The target is a DUF3850 domain-containing protein.

Target sequence: MFRLWGKIWKDNHLLKDTVICDDSEDTRTHKIFRGLESICYEMDLGNPIWLESTVRHFKKHGKARFYQDNFIEQIDFDYLEIQVIEEDDE

Starting nanobody (VHH), numbered sequentially along the chain: QVQLQESGGGLVQPGSSLRLSCAASGFDIDKNHMHWVRQAPGKGPEWVSLIYAKRGSTNYATSVKGRFSISRDNPSKTLYLQMNSLRPEDSAVYYCARREPIETPIRFPPDLIYRGQGTQVTVSS

The two are predicted to dock like this:
Amino acid sequence: MFRLWGKIWKDNHLLKDTVICDDSEDTRTHKIFRGLESICYEMDLGNPIWLESTVRHFKKHGKARFYQDNFIEQIDFDYLEIQVIEEDDE
Amino acid sequence: QVQLQESGGGLVQPGSSLRLSCAASGFDIDKNHMHWVRQAPGKGPEWVSLIYAKRGSTNYATSVKGRFSISRDNPSKTLYLQMNSLRPEDSAVYYCARREPIETPIRFPPDLIYRGQGTQVTVSS
Repeated sequence: MFRLWGKIWKDNHLLKDTVICDDSEDTRTHKIFRGLESICYEMDLGNPIWLESTVRHFKKHGKARFYQDNFIEQIDFDYLEIQVIEEDDE
Repeated sequence: QVQLQESGGGLVQPGSSLRLSCAASGFDIDKNHMHWVRQAPGKGPEWVSLIYAKRGSTNYATSVKGRFSISRDNPSKTLYLQMNSLRPEDSAVYYCARREPIETPIRFPPDLIYRGQGTQVTVSS
């Protein structure tokens, strides 16, 4: 089961979080992007832009952080973080 | 096929109000974050407002807060922008927009993917 964890952070405090599960037949990349879209839908956030630094951090650390520069709209928190917490073993 | 058609622009005096409409077809506007953006001659696009899909909560650029109001009518698939206390600096072509489904590549322009032809708003004395 693919599971993606979304967290909203401000001043080093976790404000809220959610976990999206995806058991569909699809690529890991598609599941990450679709999971991010679901997290943003749930949290009343626009879909953020993946900058080169965002991608690089995700590849290194398994976490992506989306700051004000990643959102078209104004945000009132420091960043949204996503993290893959379970991979497909199929 | 996704289509967006803006209307309601015009030539008005400072202090006037206008209401823009955006007719959407090919998708459900209540399943998409919907945006208004504007572009003045010789300038890049400027984000104006957003209505969030799930709860219909709203967000505004600082330059228009308190003067503009975004809304939607989901059954008619129509997005609105009520613009009050219009100023000359609000003159622009206004577009409604939504983001392409996330199946697109990671690198993309910051532009919102689907937009209509726009509607011209001119505020001049």

All structures and binding effects described here are computational predictions, with no experimental measurement behind them.

The first variant, R107E in the binder's CDR3, comes out behind the starting design in the prediction. Neither side chain keeps a steady hold on the target, and binder R99 even gains a hydrogen bond to the backbone of target P48. The contacts do not explain the cost of this charge reversal. The start remains the incumbent, the design on which the next change is made and against which it is judged.

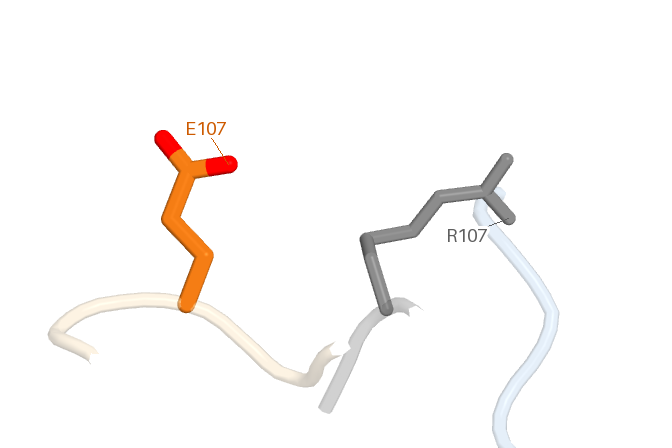
R107E, with the old binder laid onto the new pose, the old side chain gray and the new one orange; target residues, otherwise blue, are too distant to be drawn. The close-ups each come from a single predicted structure, whose polar contacts are dashed; the text counts only contacts that most of the models share.

L50N, in CDR2, is predicted to be severely damaging. The leucine rests against target E73, whereas the asparagine variant cannot be placed reliably on the target. Even a glutamate has a nonpolar stretch of side chain, which leucine probably covers better than a polar amide can.

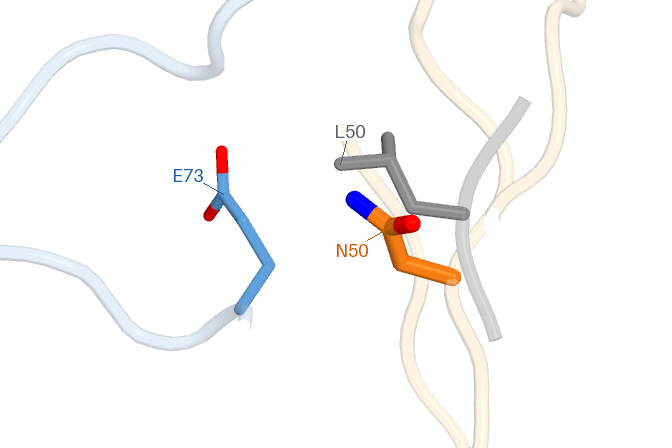
L50N beside target E73.

K54M, also in CDR2, brings a large predicted loss. The lysine lies against target Y41 and E42 and forms a salt bridge with the latter. With methionine, no dependable complex emerges. Because methionine keeps a long, flexible chain but has no charge, the missing salt bridge is the likely cause.

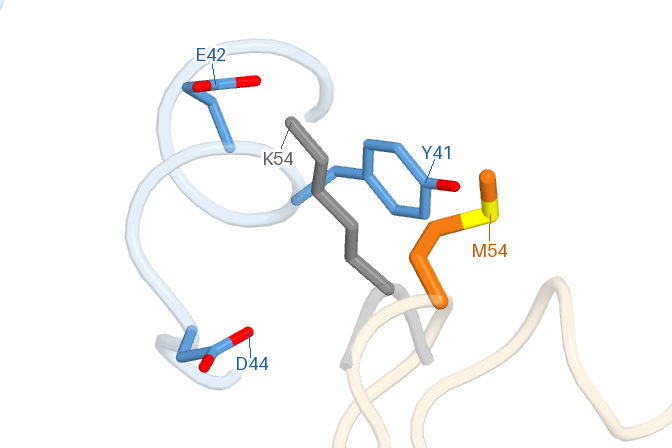
K54M laid onto the earlier design's pose, with target Y41, E42 and D44.

At the next position, R55G is expected to hurt badly. The arginine forms salt bridges with target E42 and D44, leans on D44 and hydrogen-bonds to the backbone of E42. Glycine has no side chain to do this work and may also loosen the loop. The variant's binding mode is left uncertain.

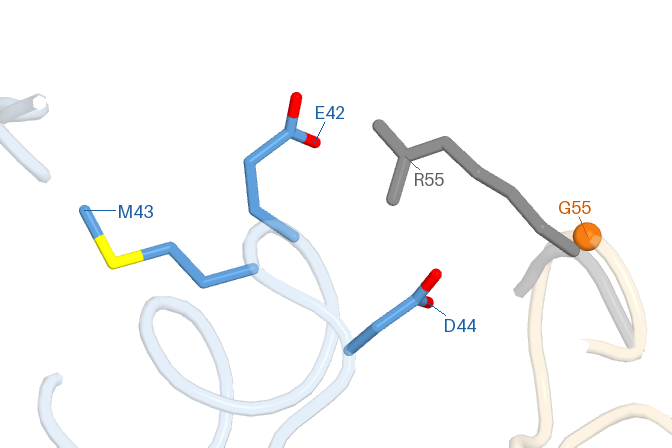
R55G laid onto the earlier design's pose, with target E42, M43 and D44.

Y52T comes out far behind in the prediction. This CDR2 tyrosine lies across D44 and L45 in a target loop, and with threonine the model finds no convincing way to dock the binder. A short, branched side chain presumably cannot reach as far as the tyrosine does.

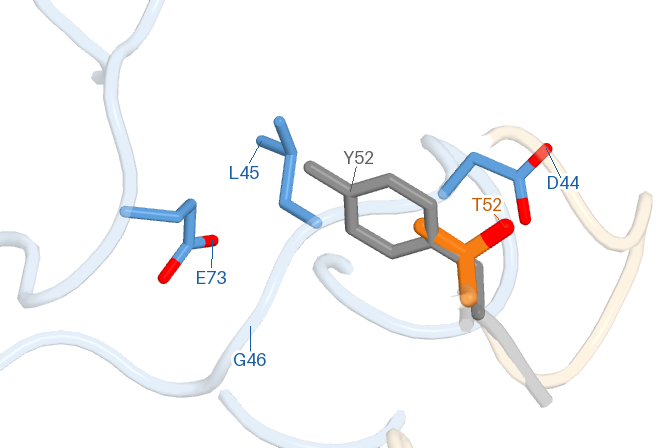
Y52T with target D44, L45, G46 and E73.

In CDR3, R99L is predicted to be neutral, and the start remains the incumbent. Arginine sits against target N47, while leucine only grazes N47 and I72. The arginine apparently contributes little net benefit here.

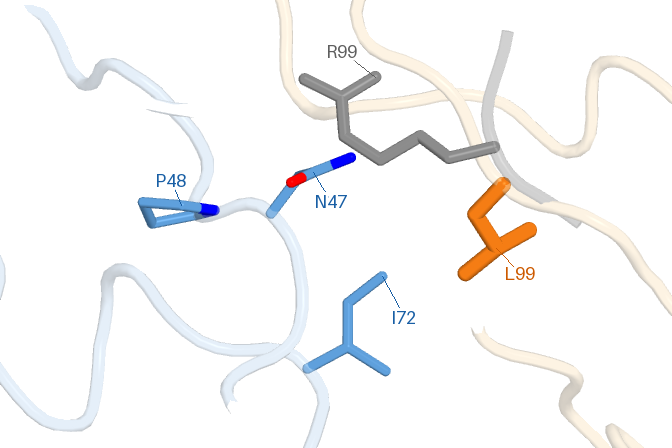
R99L with target N47, P48 and I72.

Y52F is predicted to be strongly deleterious. Phenylalanine retains the ring that covers target D44 and L45, yet the variant has no trustworthy docked structure. Only the hydroxyl is removed, which suggests that it has a polar role, perhaps with nearby target E73, although the incumbent shows no such hydrogen bond.

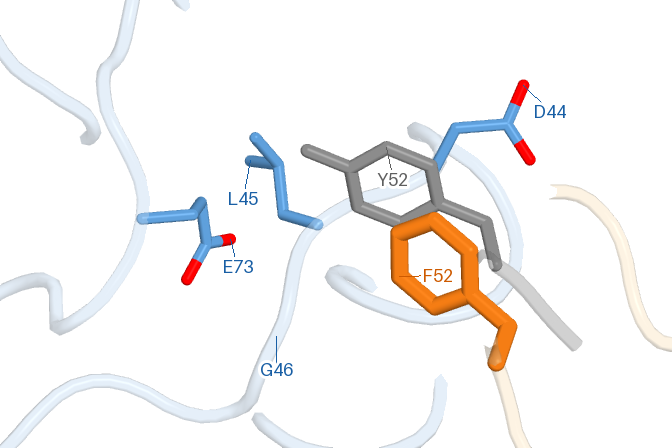
Y52F with target D44, L45, G46 and E73.

H33N, in CDR1, comes out ahead in the prediction and becomes the incumbent. Histidine hydrogen-bonds to the backbone of target L45 and presses against L45 and G46. Asparagine keeps the bond and gives up the packing. The bond therefore seems to be what matters, and a smaller side chain may supply it with less crowding.

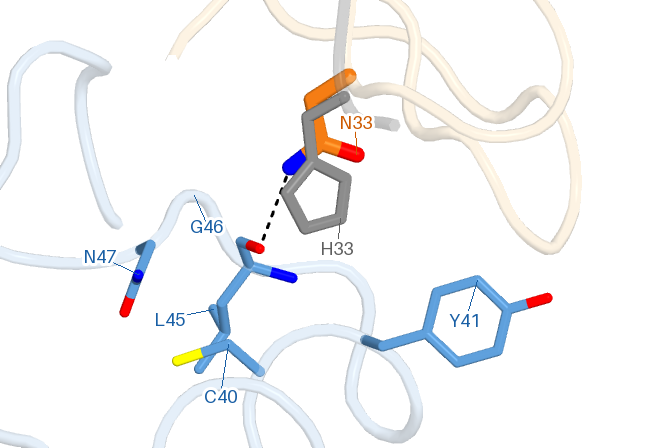
H33N with target C40, Y41, L45, G46 and N47.

At the same binder position, N33F produces a heavy predicted loss. The phenyl ring cannot replace asparagine's hydrogen bond to the backbone of target L45, and the complex is no longer modelled with confidence. Added bulk may compound the problem. Asparagine stays.

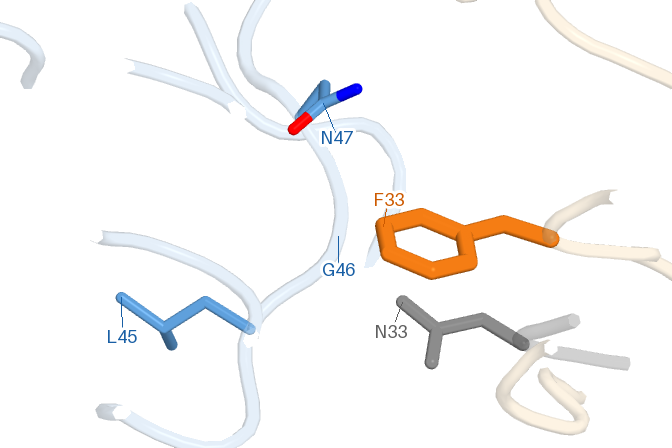
Binder N33F with target L45, G46 and N47.

F108L, in CDR3, is predicted to be tolerated but offers no advantage and is not kept. Phenylalanine touches target L51, whereas leucine has no lasting partner, so that contact appears dispensable.

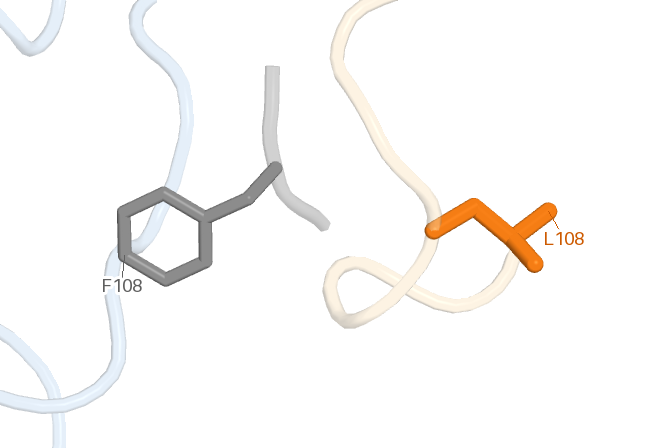
F108L, with the old binder laid onto the new pose and no target residue near enough to draw.

R99E is predicted to be beneficial and joins H33N in the incumbent. The arginine at this stage only brushes target N47, P48, I49 and I72. Glutamate settles against target G46 and N47 and hydrogen-bonds to the N47 backbone. Its neighbours engage too: the backbone of binder E100 bonds to target N47, and binder I102 gains both packing and a backbone hydrogen bond with target E37. A shorter side chain that accepts hydrogen bonds seems to let this stretch of CDR3 seat more closely.

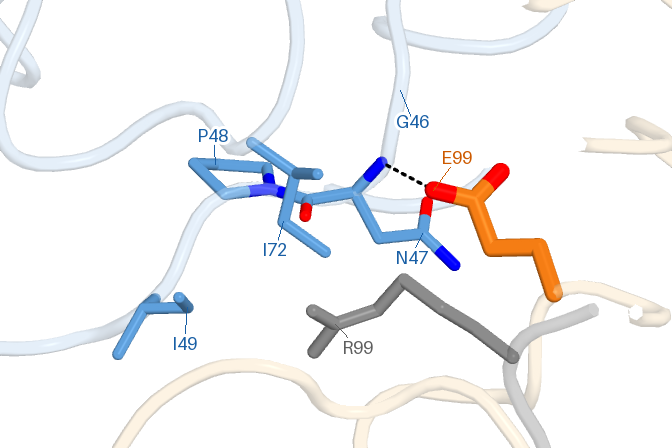
R99E with target G46, N47, P48, I49 and I72.

R107K comes out level in the prediction and is not carried forward. A glancing contact with target W50 gives way to one with I49, and binder P105 loses its packing against target F33. Taken with R107E, this hints that charge matters more than exact shape at this position, though no salt bridge accounts for it.

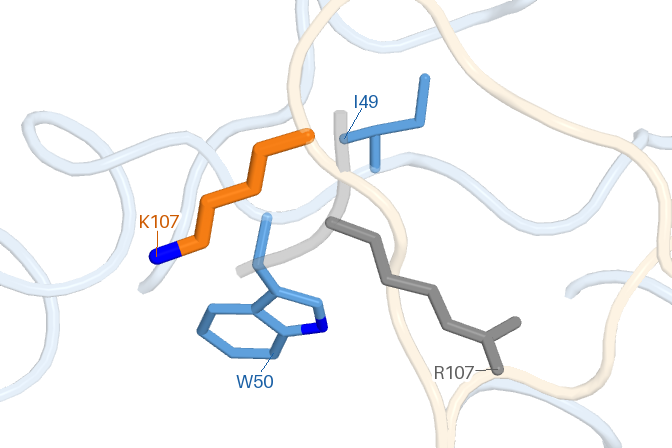
R107K with target I49 and W50.

E103G, in CDR3, is expected to help and is adopted. Both residues merely skim target F33, and binder P105 loses its contact with that ring, so the contacts do not explain the gain. Glycine may permit a more comfortable loop shape, or removing a negative charge may suit this acidic target.

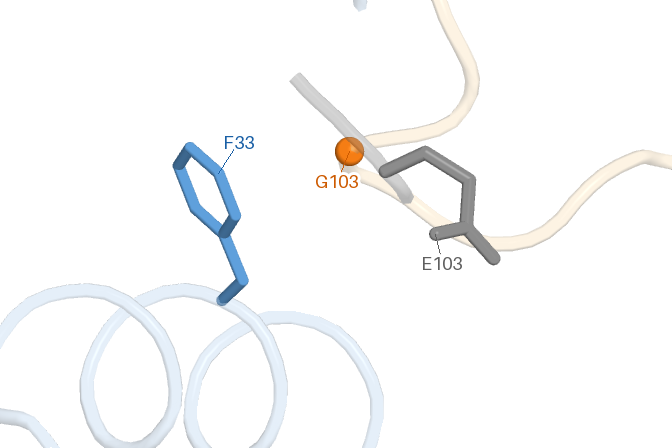
E103G beside target F33.

E99K is a predicted loss, so glutamate stays. Lysine forms a salt bridge with target E37 but abandons the packing against target G46 and N47 and the bond to the N47 backbone. Binder E100 and T62 lose their hydrogen bonds to target N47 and Q74, respectively, and binder I102 leaves target L36. Although glutamate sits near the like charge of target E73, the network it supports appears to be worth more than a new ion pair.

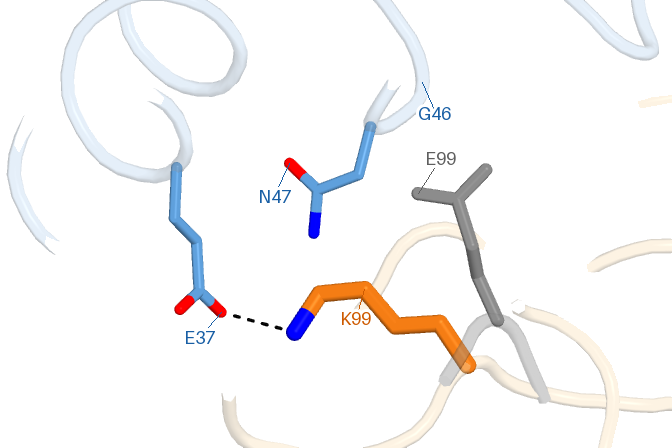
E99K with target E37, G46 and N47.

The CDR2 change S57T is predicted to be neutral, leaving the incumbent in place. Serine and threonine both hydrogen-bond to target D44, and the extra methyl group seems neither to obstruct nor to contribute.

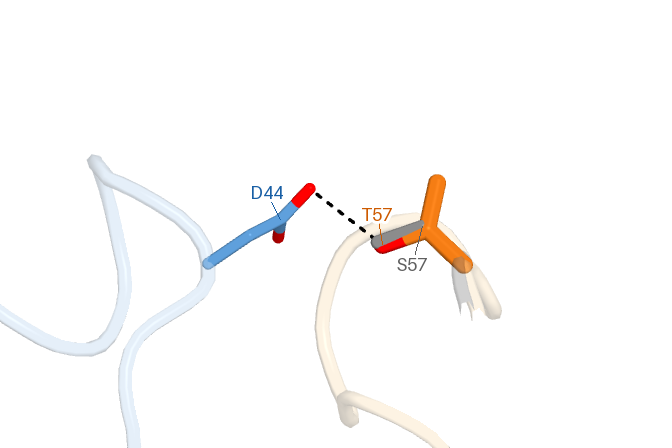
S57T beside target D44.

D111L, in CDR3, is predicted to be advantageous and enters the incumbent. Neither aspartate nor leucine touches the target consistently, but binder I106 now packs against target I49. The benefit is probably indirect, arising from a shift in the loop or from one less negative charge near an acidic partner.

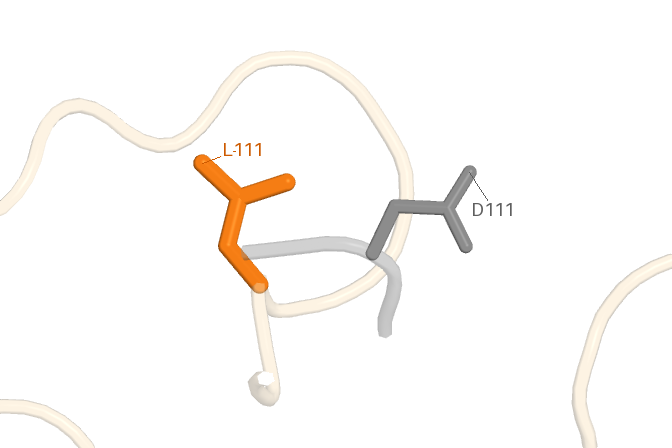
D111L, with the old binder laid onto the new pose and no target residue near enough to draw.

With N33L, the binder falls far behind in the prediction. Leucine touches target G46 but cannot hydrogen-bond to the backbone of L45, and the salt bridge from binder R55 to target E42 also disappears. Since leucine is close to asparagine in shape, the result strengthens the inference that this position needs a polar group.

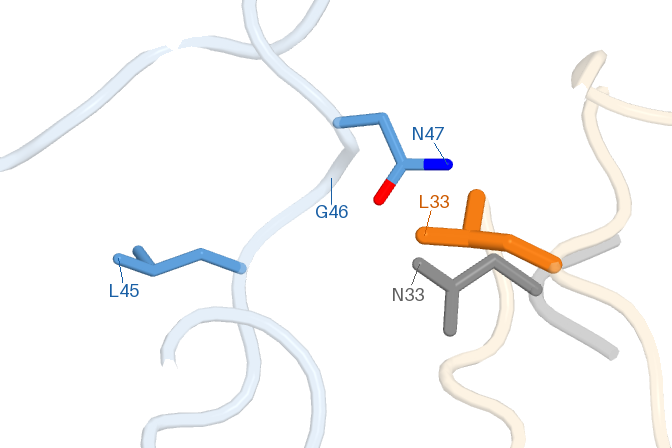
Binder N33L with target L45, G46 and N47.

I102H, in CDR3, is expected to hurt. Isoleucine nestles among target F33, L36, E37 and N47, with its backbone bonded to E37, whereas histidine keeps only the F33 contact. Binder E99 gains a hydrogen bond to target N47, but binder E100 loses its own, and binder I106 parts from target I49. A flat, polar ring seems to fit this partly hydrophobic helix face less well than a branched aliphatic chain.

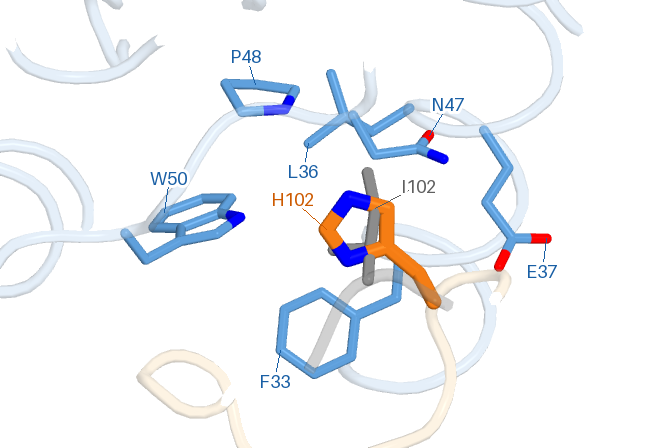
I102H with target F33, L36, E37, N47, P48 and W50.

L112E, also in CDR3, yields neither a predicted gain nor a loss and is not kept. The leucine touches target I72 in the starting design but has no stable contact in the incumbent, and glutamate makes none either. Binder R55 loses its salt bridge to target E42 at no evident cost, suggesting that this one interaction can be spared.

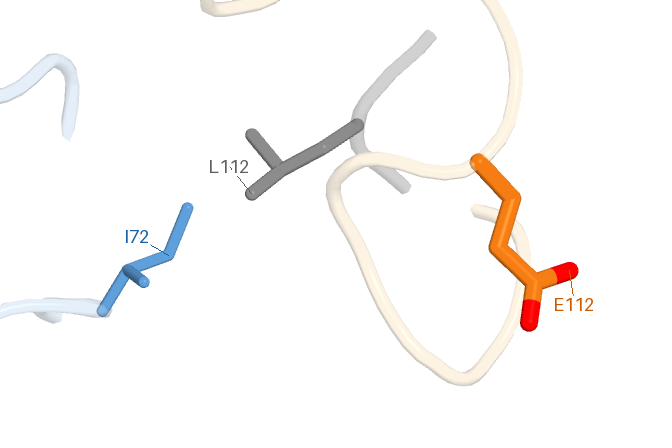
L112E beside target I72.

The best design overall carries H33N+R99E+E103G+D111L. It comes out far ahead of the start in the prediction, and its interface is modelled with confidence.

Final sequence: QVQLQESGGGLVQPGSSLRLSCAASGFDIDKNNMHWVRQAPGKGPEWVSLIYAKRGSTNYATSVKGRFSISRDNPSKTLYLQMNSLRPEDSAVYYCAREEPIGTPIRFPPLLIYRGQGTQVTVSS

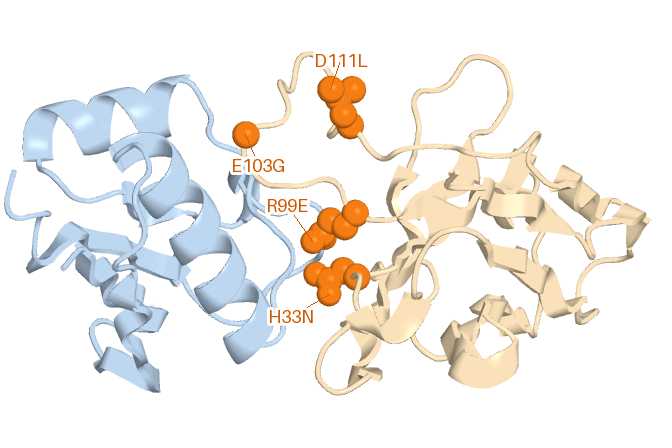
The final complex, with the target pale blue, the binder pale orange and the side chains that differ from the start shown as orange spheres.

The predictions favor a binder whose CDR2 meets the acidic stretch from target Y41 to L45 with long, positive side chains at 54 and 55 and a tyrosine at 52. In the final model, that tyrosine also hydrogen-bonds to target E73, consistent with the need for its hydroxyl. Leucine suits binder position 50, and either serine or threonine serves at 57. Binder W47, N59 and T62 meet the target segment from I72 to Q74, although no variant tests them.

Along the target loop from L45 to N47, the predictions prefer polar side chains that bond to the backbone: asparagine at binder position 33 and glutamate at 99. Hydrophobic CDR3 residues complete the interface, with binder I102 against the target helix bearing F33 and L36, and binder I106 and P110 against target I49. Glycine at binder position 103 and leucine at 111 are favored over the original acidic residues, probably for indirect reasons.

The binder changes that the predictions most strongly discourage are nonpolar residues at 33, asparagine at 50, loss of the tyrosine at 52 and removal of the basic side chain at 54 or 55. Lysine at 99, histidine at 102 and glutamate at 107 carry smaller predicted costs. Charge is thus best chosen position by position, because even this acidic target is predicted to prefer a glutamate where it can reach a backbone partner.